A protein surface that mixes charged loops with exposed hydrocarbon poses a double problem: a partner must cover the nonpolar parts while compensating every polar group that it takes away from water. The target here, an HTH asnC-type domain-containing protein from Methanomassiliicoccales, presented such a surface to an antibody Fv. All structures and effects on binding came from computed models of the complex, and none was measured.

Target sequence: MVAVDDMNRRILNLLKADGKLTYREIAAKLRRSPSTVRDRIRRMEDYNVILGYAAIVDREITGMKADAIVLADVEDGVSVRDLRKLNGVDGVAEVSAVSGDRRVIIRIRAHDSETLDTIISNKLIPAGLKDVEVRIIMEEIMRFPGTN

Starting antibody: VH: EVQLQQSGPELVQPGASVKISCKTSGYDIDDYATHWVKQSHGKSLEWIGGISAYEDDTSYKQSFKDKATLTVDKSSSTAYMELNSLTSEDSAVYYCATMGFKYWGQGTLVTVSA VL: DILLTQSPAILSVSPGERVSFSCRASQSIYRNLHWFQQRINGSPRLLIEYADTLQSGIPSRFSGSGSGTDFTLTINSVESEDIADYYCQQRLRSPDTFGSGTKLEIK

Predicted structure:
Amino acid sequence: MVAVDDMNRRILNLLKADGKLTYREIAAKLRRSPSTVRDRIRRMEDYNVILGYAAIVDREITGMKADAIVLADVEDGVSVRDLRKLNGVDGVAEVSAVSGDRRVIIRIRAHDSETLDTIISNKLIPAGLKDVEVRIIMEEIMRFPGTN
Amino acid sequence: EVQLQQSGPELVQPGASVKISCKTSGYDIDDYATHWVKQSHGKSLEWIGGISAYEDDTSYKQSFKDKATLTVDKSSSTAYMELNSLTSEDSAVYYCATMGFKYWGQGTLVTVSA
Amino acid sequence: DILLTQSPAILSVSPGERVSFSCRASQSIYRNLHWFQQRINGSPRLLIEYADTLQSGIPSRFSGSGSGTDFTLTINSVESEDIADYYCQQRLRSPDTFGSGTKLEIK
């Protein structure tokens, strides 16, 4: 695996703040050659230190009107790790184990409340989630740099 | 194959206690909670509580919290329910169940005689 | 506590008829609704999980539907071995609760 040394950490911090920085711009900020920065970034991509790049878009402009946080627990005989089967389910953006009575938090993005209900009923409940509490995100107050 | 074998019928006096066993086989008792259900004659099923030996966690329906005590003996793969301070209203068939209520014991009749 | 209301209390039908059992929840339980059969002197037997998932070993004449608050168990063509009490259950929120049951009788 590629070790994350001090130079790689500095590269990552710059990319976390601005993913569109060019190799030359990063190199200038670090006082290193662009070819060194390129080779390090490519290695981090190849070894899955950098998992990808994505645009962060305004949900209201994209029509995702039902953005929700779901808190839940798991049924008897279901491990929180078994919830990896929710990977790839349309509308399910994140699944995390958390502390507290409801041990799972799920981020769902859907076009409307009917679609949100359908995802919960048809995908989450049969996966073994219980004690479901749904909280609709009314406004994003701060999103950058996010949870990266 | 999964099996739950309960202890036999109990005839007890008011005020006494009774301890019902549910011996399990065909699975690891640590992997699934054991639930207990009451069914009075001619009446519906009522959940009493459940115990998870894995999480060392016990939950009770509020009305049974002072009536029932659930335990598990992992070495014998046996779950237990103790009912205290028995009255005629405790006369019922009691079931254990596991794996999301897919498997049930045969039931234990408790009769509290006046 | 989530109340499950089953109706009717008794269904009386002829062999081969289609029969439906109703279960209504006091609040949305999504698809967390499970159906059990209990024959005379028997333990409850799980028929259907999560509203519509038929359990292994259960005849295909049994089916379930519904979501939210209204749920139905259906036997497409009733057989004499189906004489039993039928219960719905939710496990979404503690305490787990059962409906009052519907007795199926064969004329």

Residues were numbered sequentially along each chain rather than by an antibody convention. On the target, the site comprised an acidic loop (E75, D76, G77), a helical stretch bearing I120, S121, N122, I125 and P126, a loop with K130, D131 and V132, and the basic pair R102 and R103. Each round altered the current lead, which at first was the starting antibody.

The first round changed D to Y at heavy position 31 and Y to L at heavy position 32, both in CDR-H1, and the variant was predicted to bind more weakly. D31 had only grazed target G77, whereas Y32 had rested against it. A flat ring may suit exposed glycine backbone better than a branched chain does, but the variant could not be placed reliably and neither substitution was tested alone.

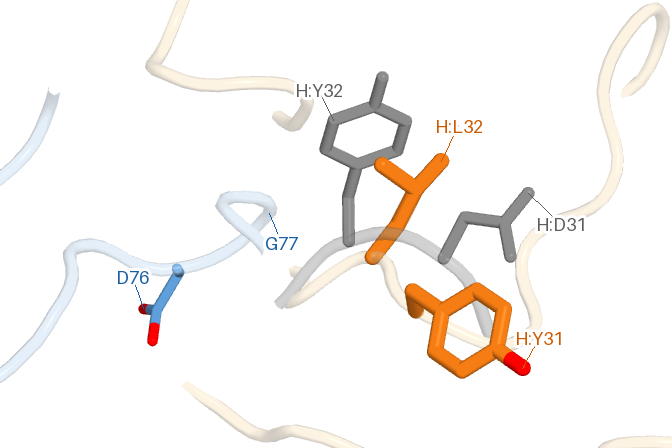
Heavy D31Y and Y32L near target D76 and G77, with old side chains gray, new ones orange and target residues blue. Each close-up shows one of several predicted models, with close polar atoms joined by dashes; some don't hold up in repeat predictions, and the text doesn't count them.

With R to Y at light position 93, in CDR-L3, computed binding fell steeply. The arginine had hydrogen-bonded to the backbone of target V132, despite lying near the like charge of target R102. The tyrosine variant yielded no dependable arrangement, suggesting that relief from repulsion could not replace what arginine supplied.

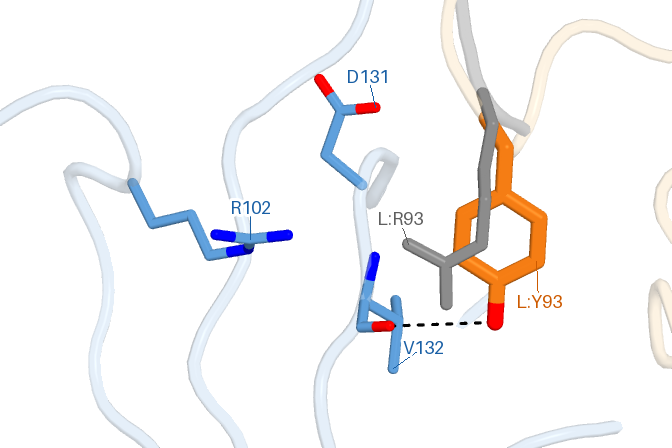
Light R93Y with target R102, D131 and V132.

Round three combined E to D at heavy position 55 (CDR-H2) with Y to L at light position 50 (CDR-L2), a pairing predicted to be very harmful. E55 had formed a salt bridge with target R103, while Y50 had hydrogen-bonded to target E75 and covered I125 and P126. Aspartate has less reach and leucine no hydroxyl, so either could have left the complex as poorly defined as it was.

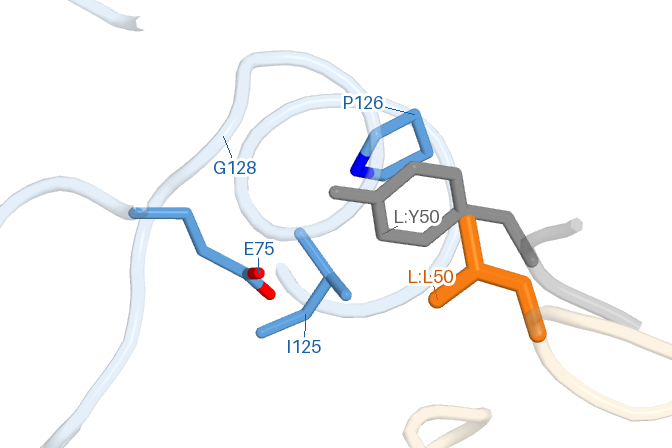
Light Y50L with target E75, I125, P126 and G128.

Changing Y to E at light position 30, in CDR-L1, was predicted to weaken binding greatly. The ring had lain across target I120, S121, I125 and V132, a largely nonpolar patch. A carboxylate would be costly to bury there, which probably explained why no convincing complex emerged.

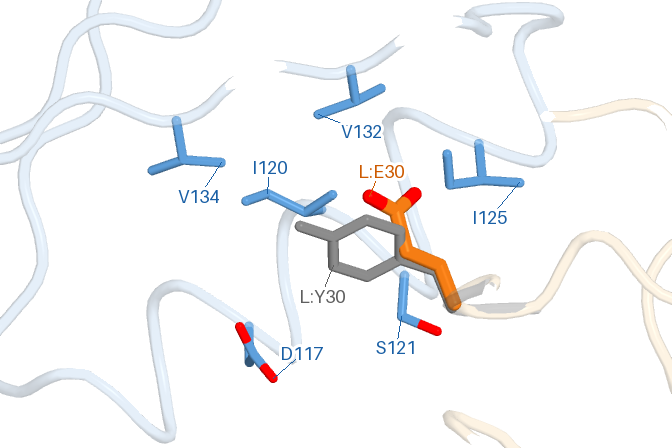
Light Y30E, overlaid on the earlier design's pose, with target I120, S121, I125, V132 and neighbors.

Further along that loop, N to S at light position 32 was predicted to tighten binding. Asparagine had brushed target E75 and I125, and serine brushed only I125. The smaller residue may have eased crowding, although these faint contacts did not explain the gain. This variant became the current lead.

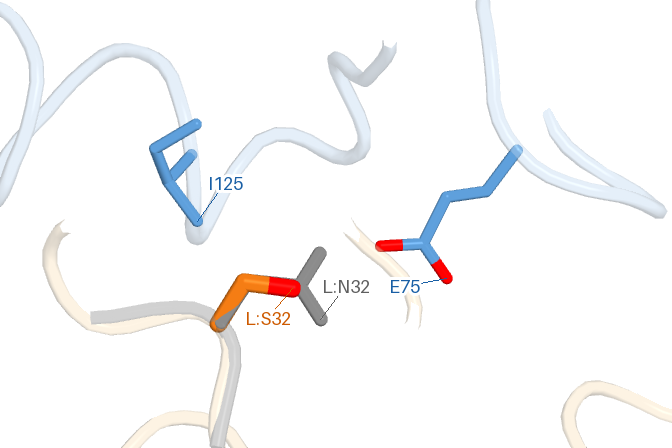
Light N32S with target E75 and I125.

Round six paired H to F at heavy position 35 (CDR-H1) with R to G at light position 91 (CDR-L3), and predicted binding was far worse. R91 had made a salt bridge with target E75, and H35 had just reached target D76. The antibody now sat differently, with F35 against target E114 and G91 skimming E114 and D117. Losing the ion pair might have released it, but the two effects could not be separated.

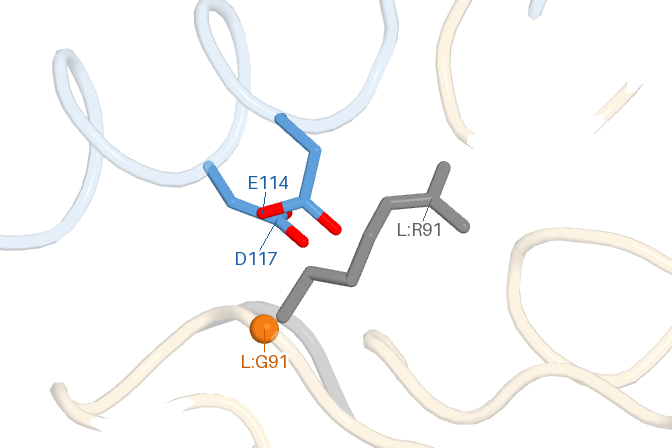
Light R91G near target E114 and D117, with the old binder overlaid on the new pose.

R to F at light position 93 sent computed binding sharply down. Phenylalanine's side chain could not donate arginine's hydrogen bond to the backbone of target V132, and the variant's position was uncertain. Together with the tyrosine result, this suggested that a rigid ring was a poor replacement for a flexible, charged donor.

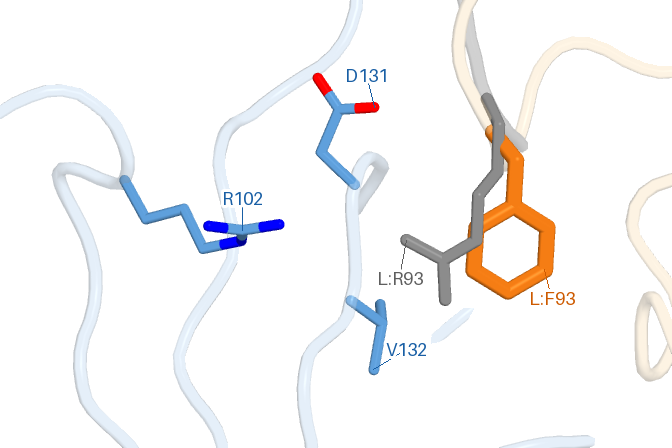
Light R93F with target R102, D131 and V132.

In round eight, R to Y at light position 91 and L to Y at light position 92 gave an antibody predicted to bind much more weakly. R91 had paired with target E75, and L92 had shared a main-chain hydrogen bond with target D131. Such a bond needs no particular side chain, but two adjacent rings might have distorted the loop as well as removing a charge. No trustworthy model was available to decide.

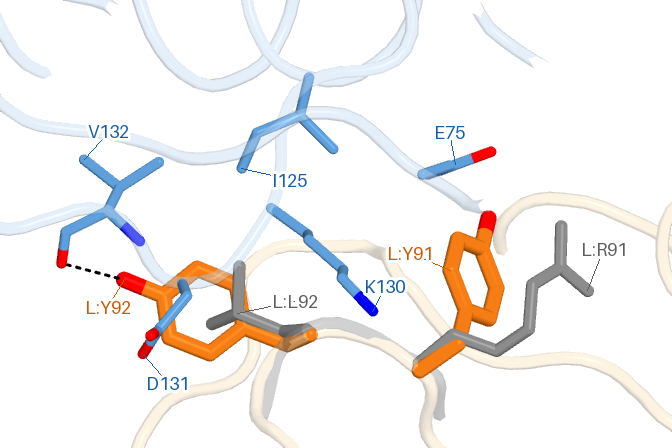
Light R91Y and L92Y with target E75, I125, K130, D131 and V132.

The substitution of Y to F at light position 50 was predicted to be severely harmful. Phenylalanine retained the ring that had covered target I125 and P126 and lacked only the hydroxyl, yet the variant found no clear seat. This pointed to the hydrogen bond with target E75 as an important part of tyrosine's contribution.

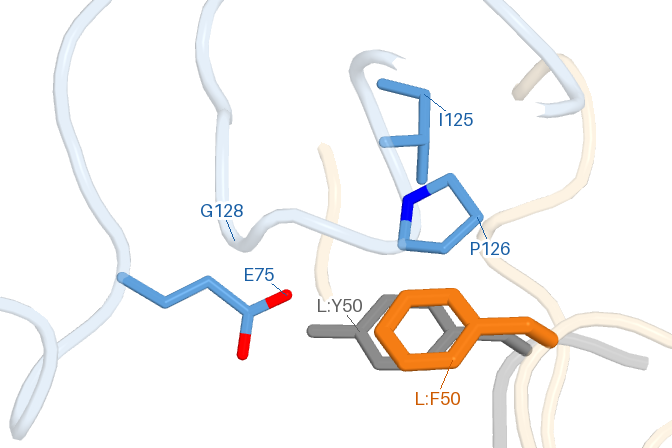
Light Y50F with target E75, I125, P126 and G128.

After R to Y at light position 31, in CDR-L1, the antibody was predicted to bind far worse. Arginine had lain along target S121 and N122, its own backbone hydrogen-bonding to S121. A stiff ring perhaps fitted this polar face of the helix less readily than a flexible chain, though the resulting model was too uncertain to show it.

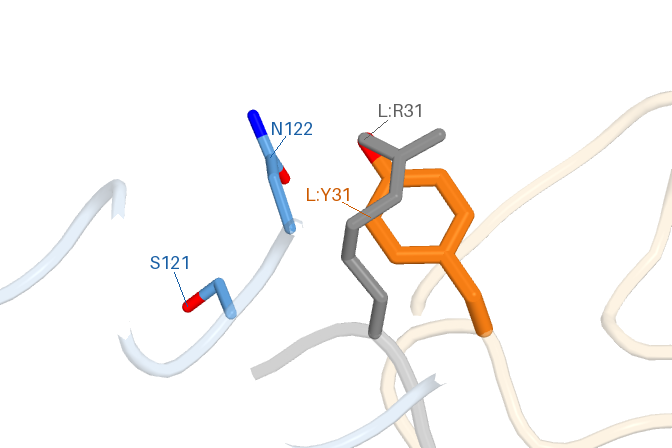
Light R31Y with target S121 and N122.

Round eleven changed R to E at light position 91, and computed binding plunged. The reversal replaced the salt-bridge partner of target E75 with another acid, and no credible complex remained. All the replacements tried here had removed the positive charge, and this single substitution gave the clearest reason to think that it mattered.

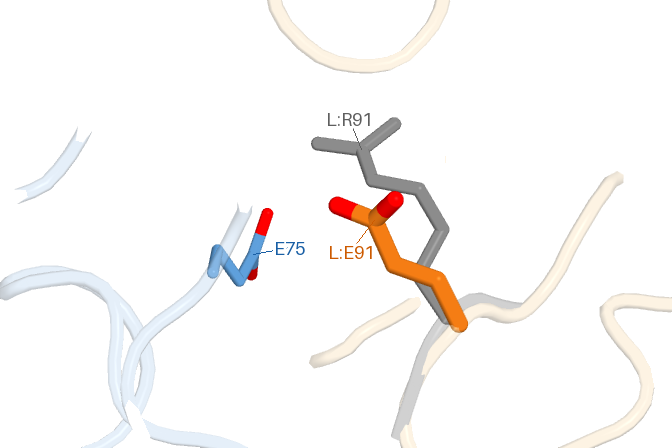
Light R91E, overlaid on the earlier design's pose, with target E75.

Y to T at light position 50, together with S to A at light position 94 (CDR-L3), was predicted to be highly harmful. Threonine offered a hydroxyl, but probably on too short a stem to reach target E75 or cover I125 and P126 as tyrosine had. S94 had made only glancing contact with target D131, although its share in the loss could not be read from the ill-defined complex.

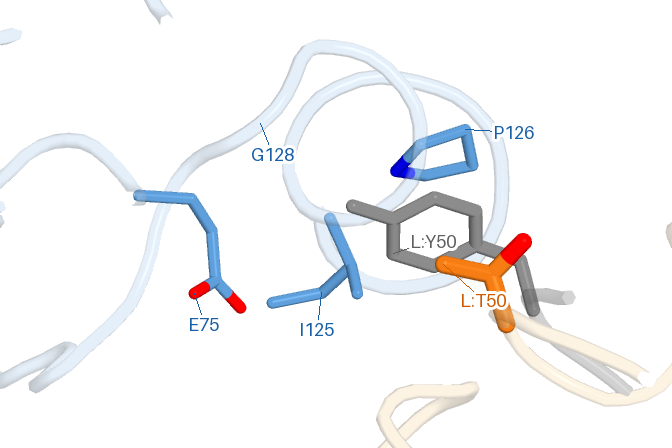
Light Y50T with target E75, I125, P126 and G128.

With G to R at heavy position 100, in CDR-H3, the antibody was predicted to bind more tightly. Glycine had scarcely met target D76, whereas arginine lay against E75 and D76 and hydrogen-bonded to the D76 backbone. A long cationic chain plausibly filled vacant space while complementing the acidic loop. R100 joined light S32 in the current lead.

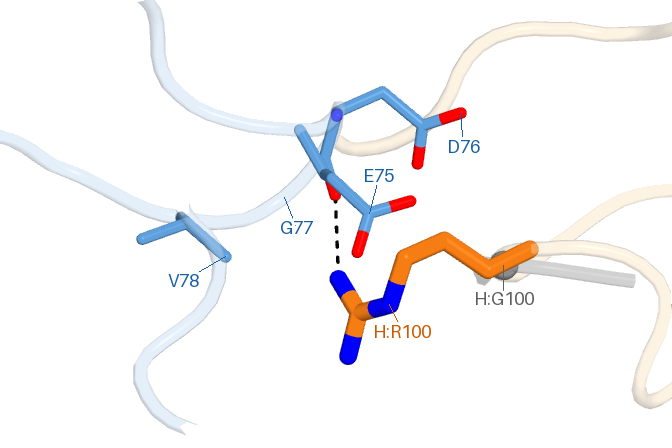
Heavy G100R with target E75, D76, G77 and V78.

Round fourteen introduced H to N at heavy position 35 and R to K at light position 31, and computed binding went up. H35 had by then acquired a hydrogen bond to target D76, whereas N35 made no lasting contact. K31 stayed against target S121 and hydrogen-bonded to N122, in place of the backbone bond from R31 to S121. The new bond may have helped, but neither substitution could be credited separately. Both were carried forward.

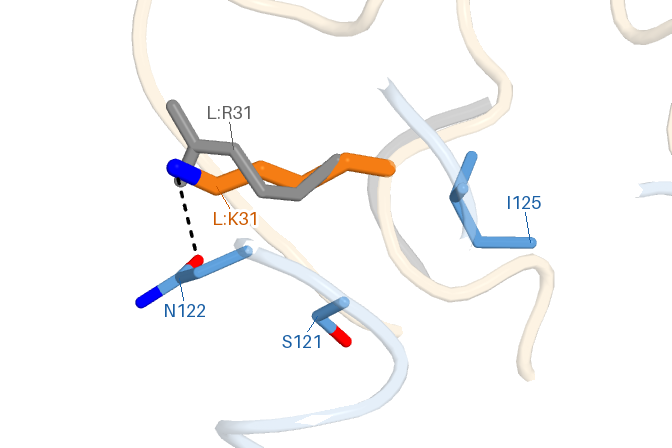
Light R31K with target S121, N122 and I125.

D to E at heavy position 31 was predicted to be harmless, leaving binding essentially unchanged. Both acids stayed at the fringe of target D76 and G77, where an extra methylene apparently had little to engage. The current lead kept its aspartate.

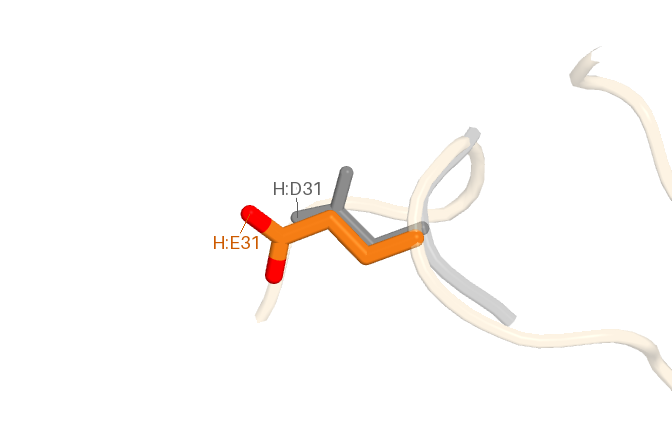
Heavy D31E, with no target residue close enough to be drawn.

Y to M at light position 50 lowered computed binding drastically. Tyrosine had been in contact with target E75, I125 and P126 while hydrogen-bonding to E75, and the methionine variant could not be positioned with assurance. Like the other replacements here, methionine lacked a hydroxyl held out on a ring, which seemed to be the feature required.

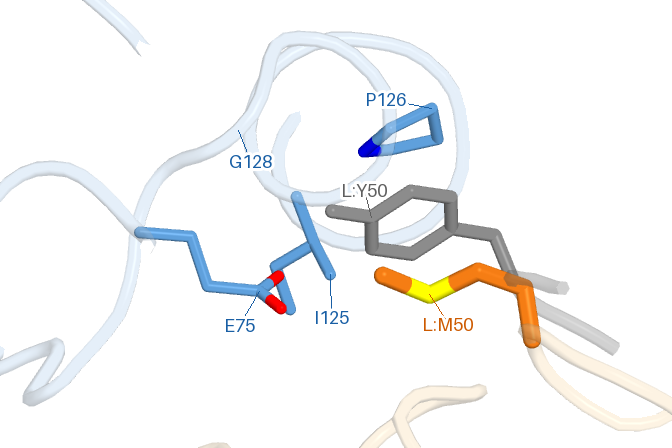
Light Y50M with target E75, I125, P126 and G128.

The best design was therefore the lead from round fourteen, carrying H to N at heavy position 35, G to R at heavy position 100, R to K at light position 31 and N to S at light position 32. It was predicted to bind far better than the starting antibody, through a confidently modelled interface.

Final antibody: VH: EVQLQQSGPELVQPGASVKISCKTSGYDIDDYATNWVKQSHGKSLEWIGGISAYEDDTSYKQSFKDKATLTVDKSSSTAYMELNSLTSEDSAVYYCATMRFKYWGQGTLVTVSA VL: DILLTQSPAILSVSPGERVSFSCRASQSIYKSLHWFQQRINGSPRLLIEYADTLQSGIPSRFSGSGSGTDFTLTINSVESEDIADYYCQQRLRSPDTFGSGTKLEIK

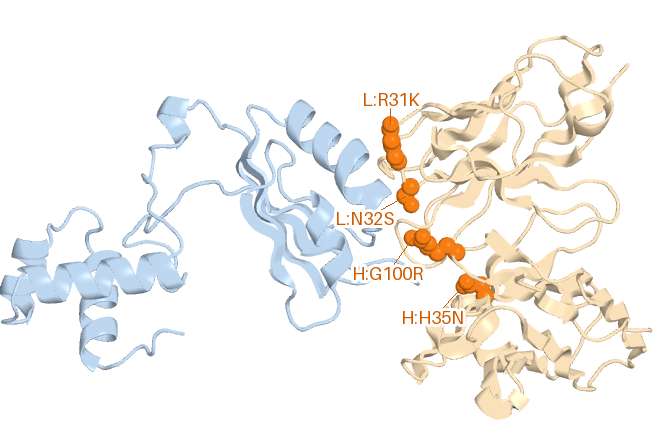
The final complex, with the target pale blue, the binder pale orange and side chains that differ from the start as orange spheres.

For this target, the predictions favored positive charge and hydrogen-bond donors around the acidic loop: light R91 paired with E75, light Y50 offered E75 its hydroxyl, and heavy R100 reached the D76 backbone. The nonpolar surface was best served by tyrosines, with light Y30 over I120, I125 and V132, and light Y50 over I125 and P126. Flexible basic chains suited the polar margins, where light K31 bonded to N122 and light R93 bonded to the V132 backbone and, in the final model, formed a salt bridge with D131. Serine was preferred to asparagine at light position 32.

Heavy Y32 against target G77, heavy E55 paired with R103, light S67 bonded to S121, and main-chain bonds from heavy A33 to D76 and light L92 to D131 completed the interface, though none was tested in isolation. The predictions argued against acids at light positions 30 and 91, aromatic rings at light positions 31 and 93, and giving up the tyrosine at light position 50, even for phenylalanine.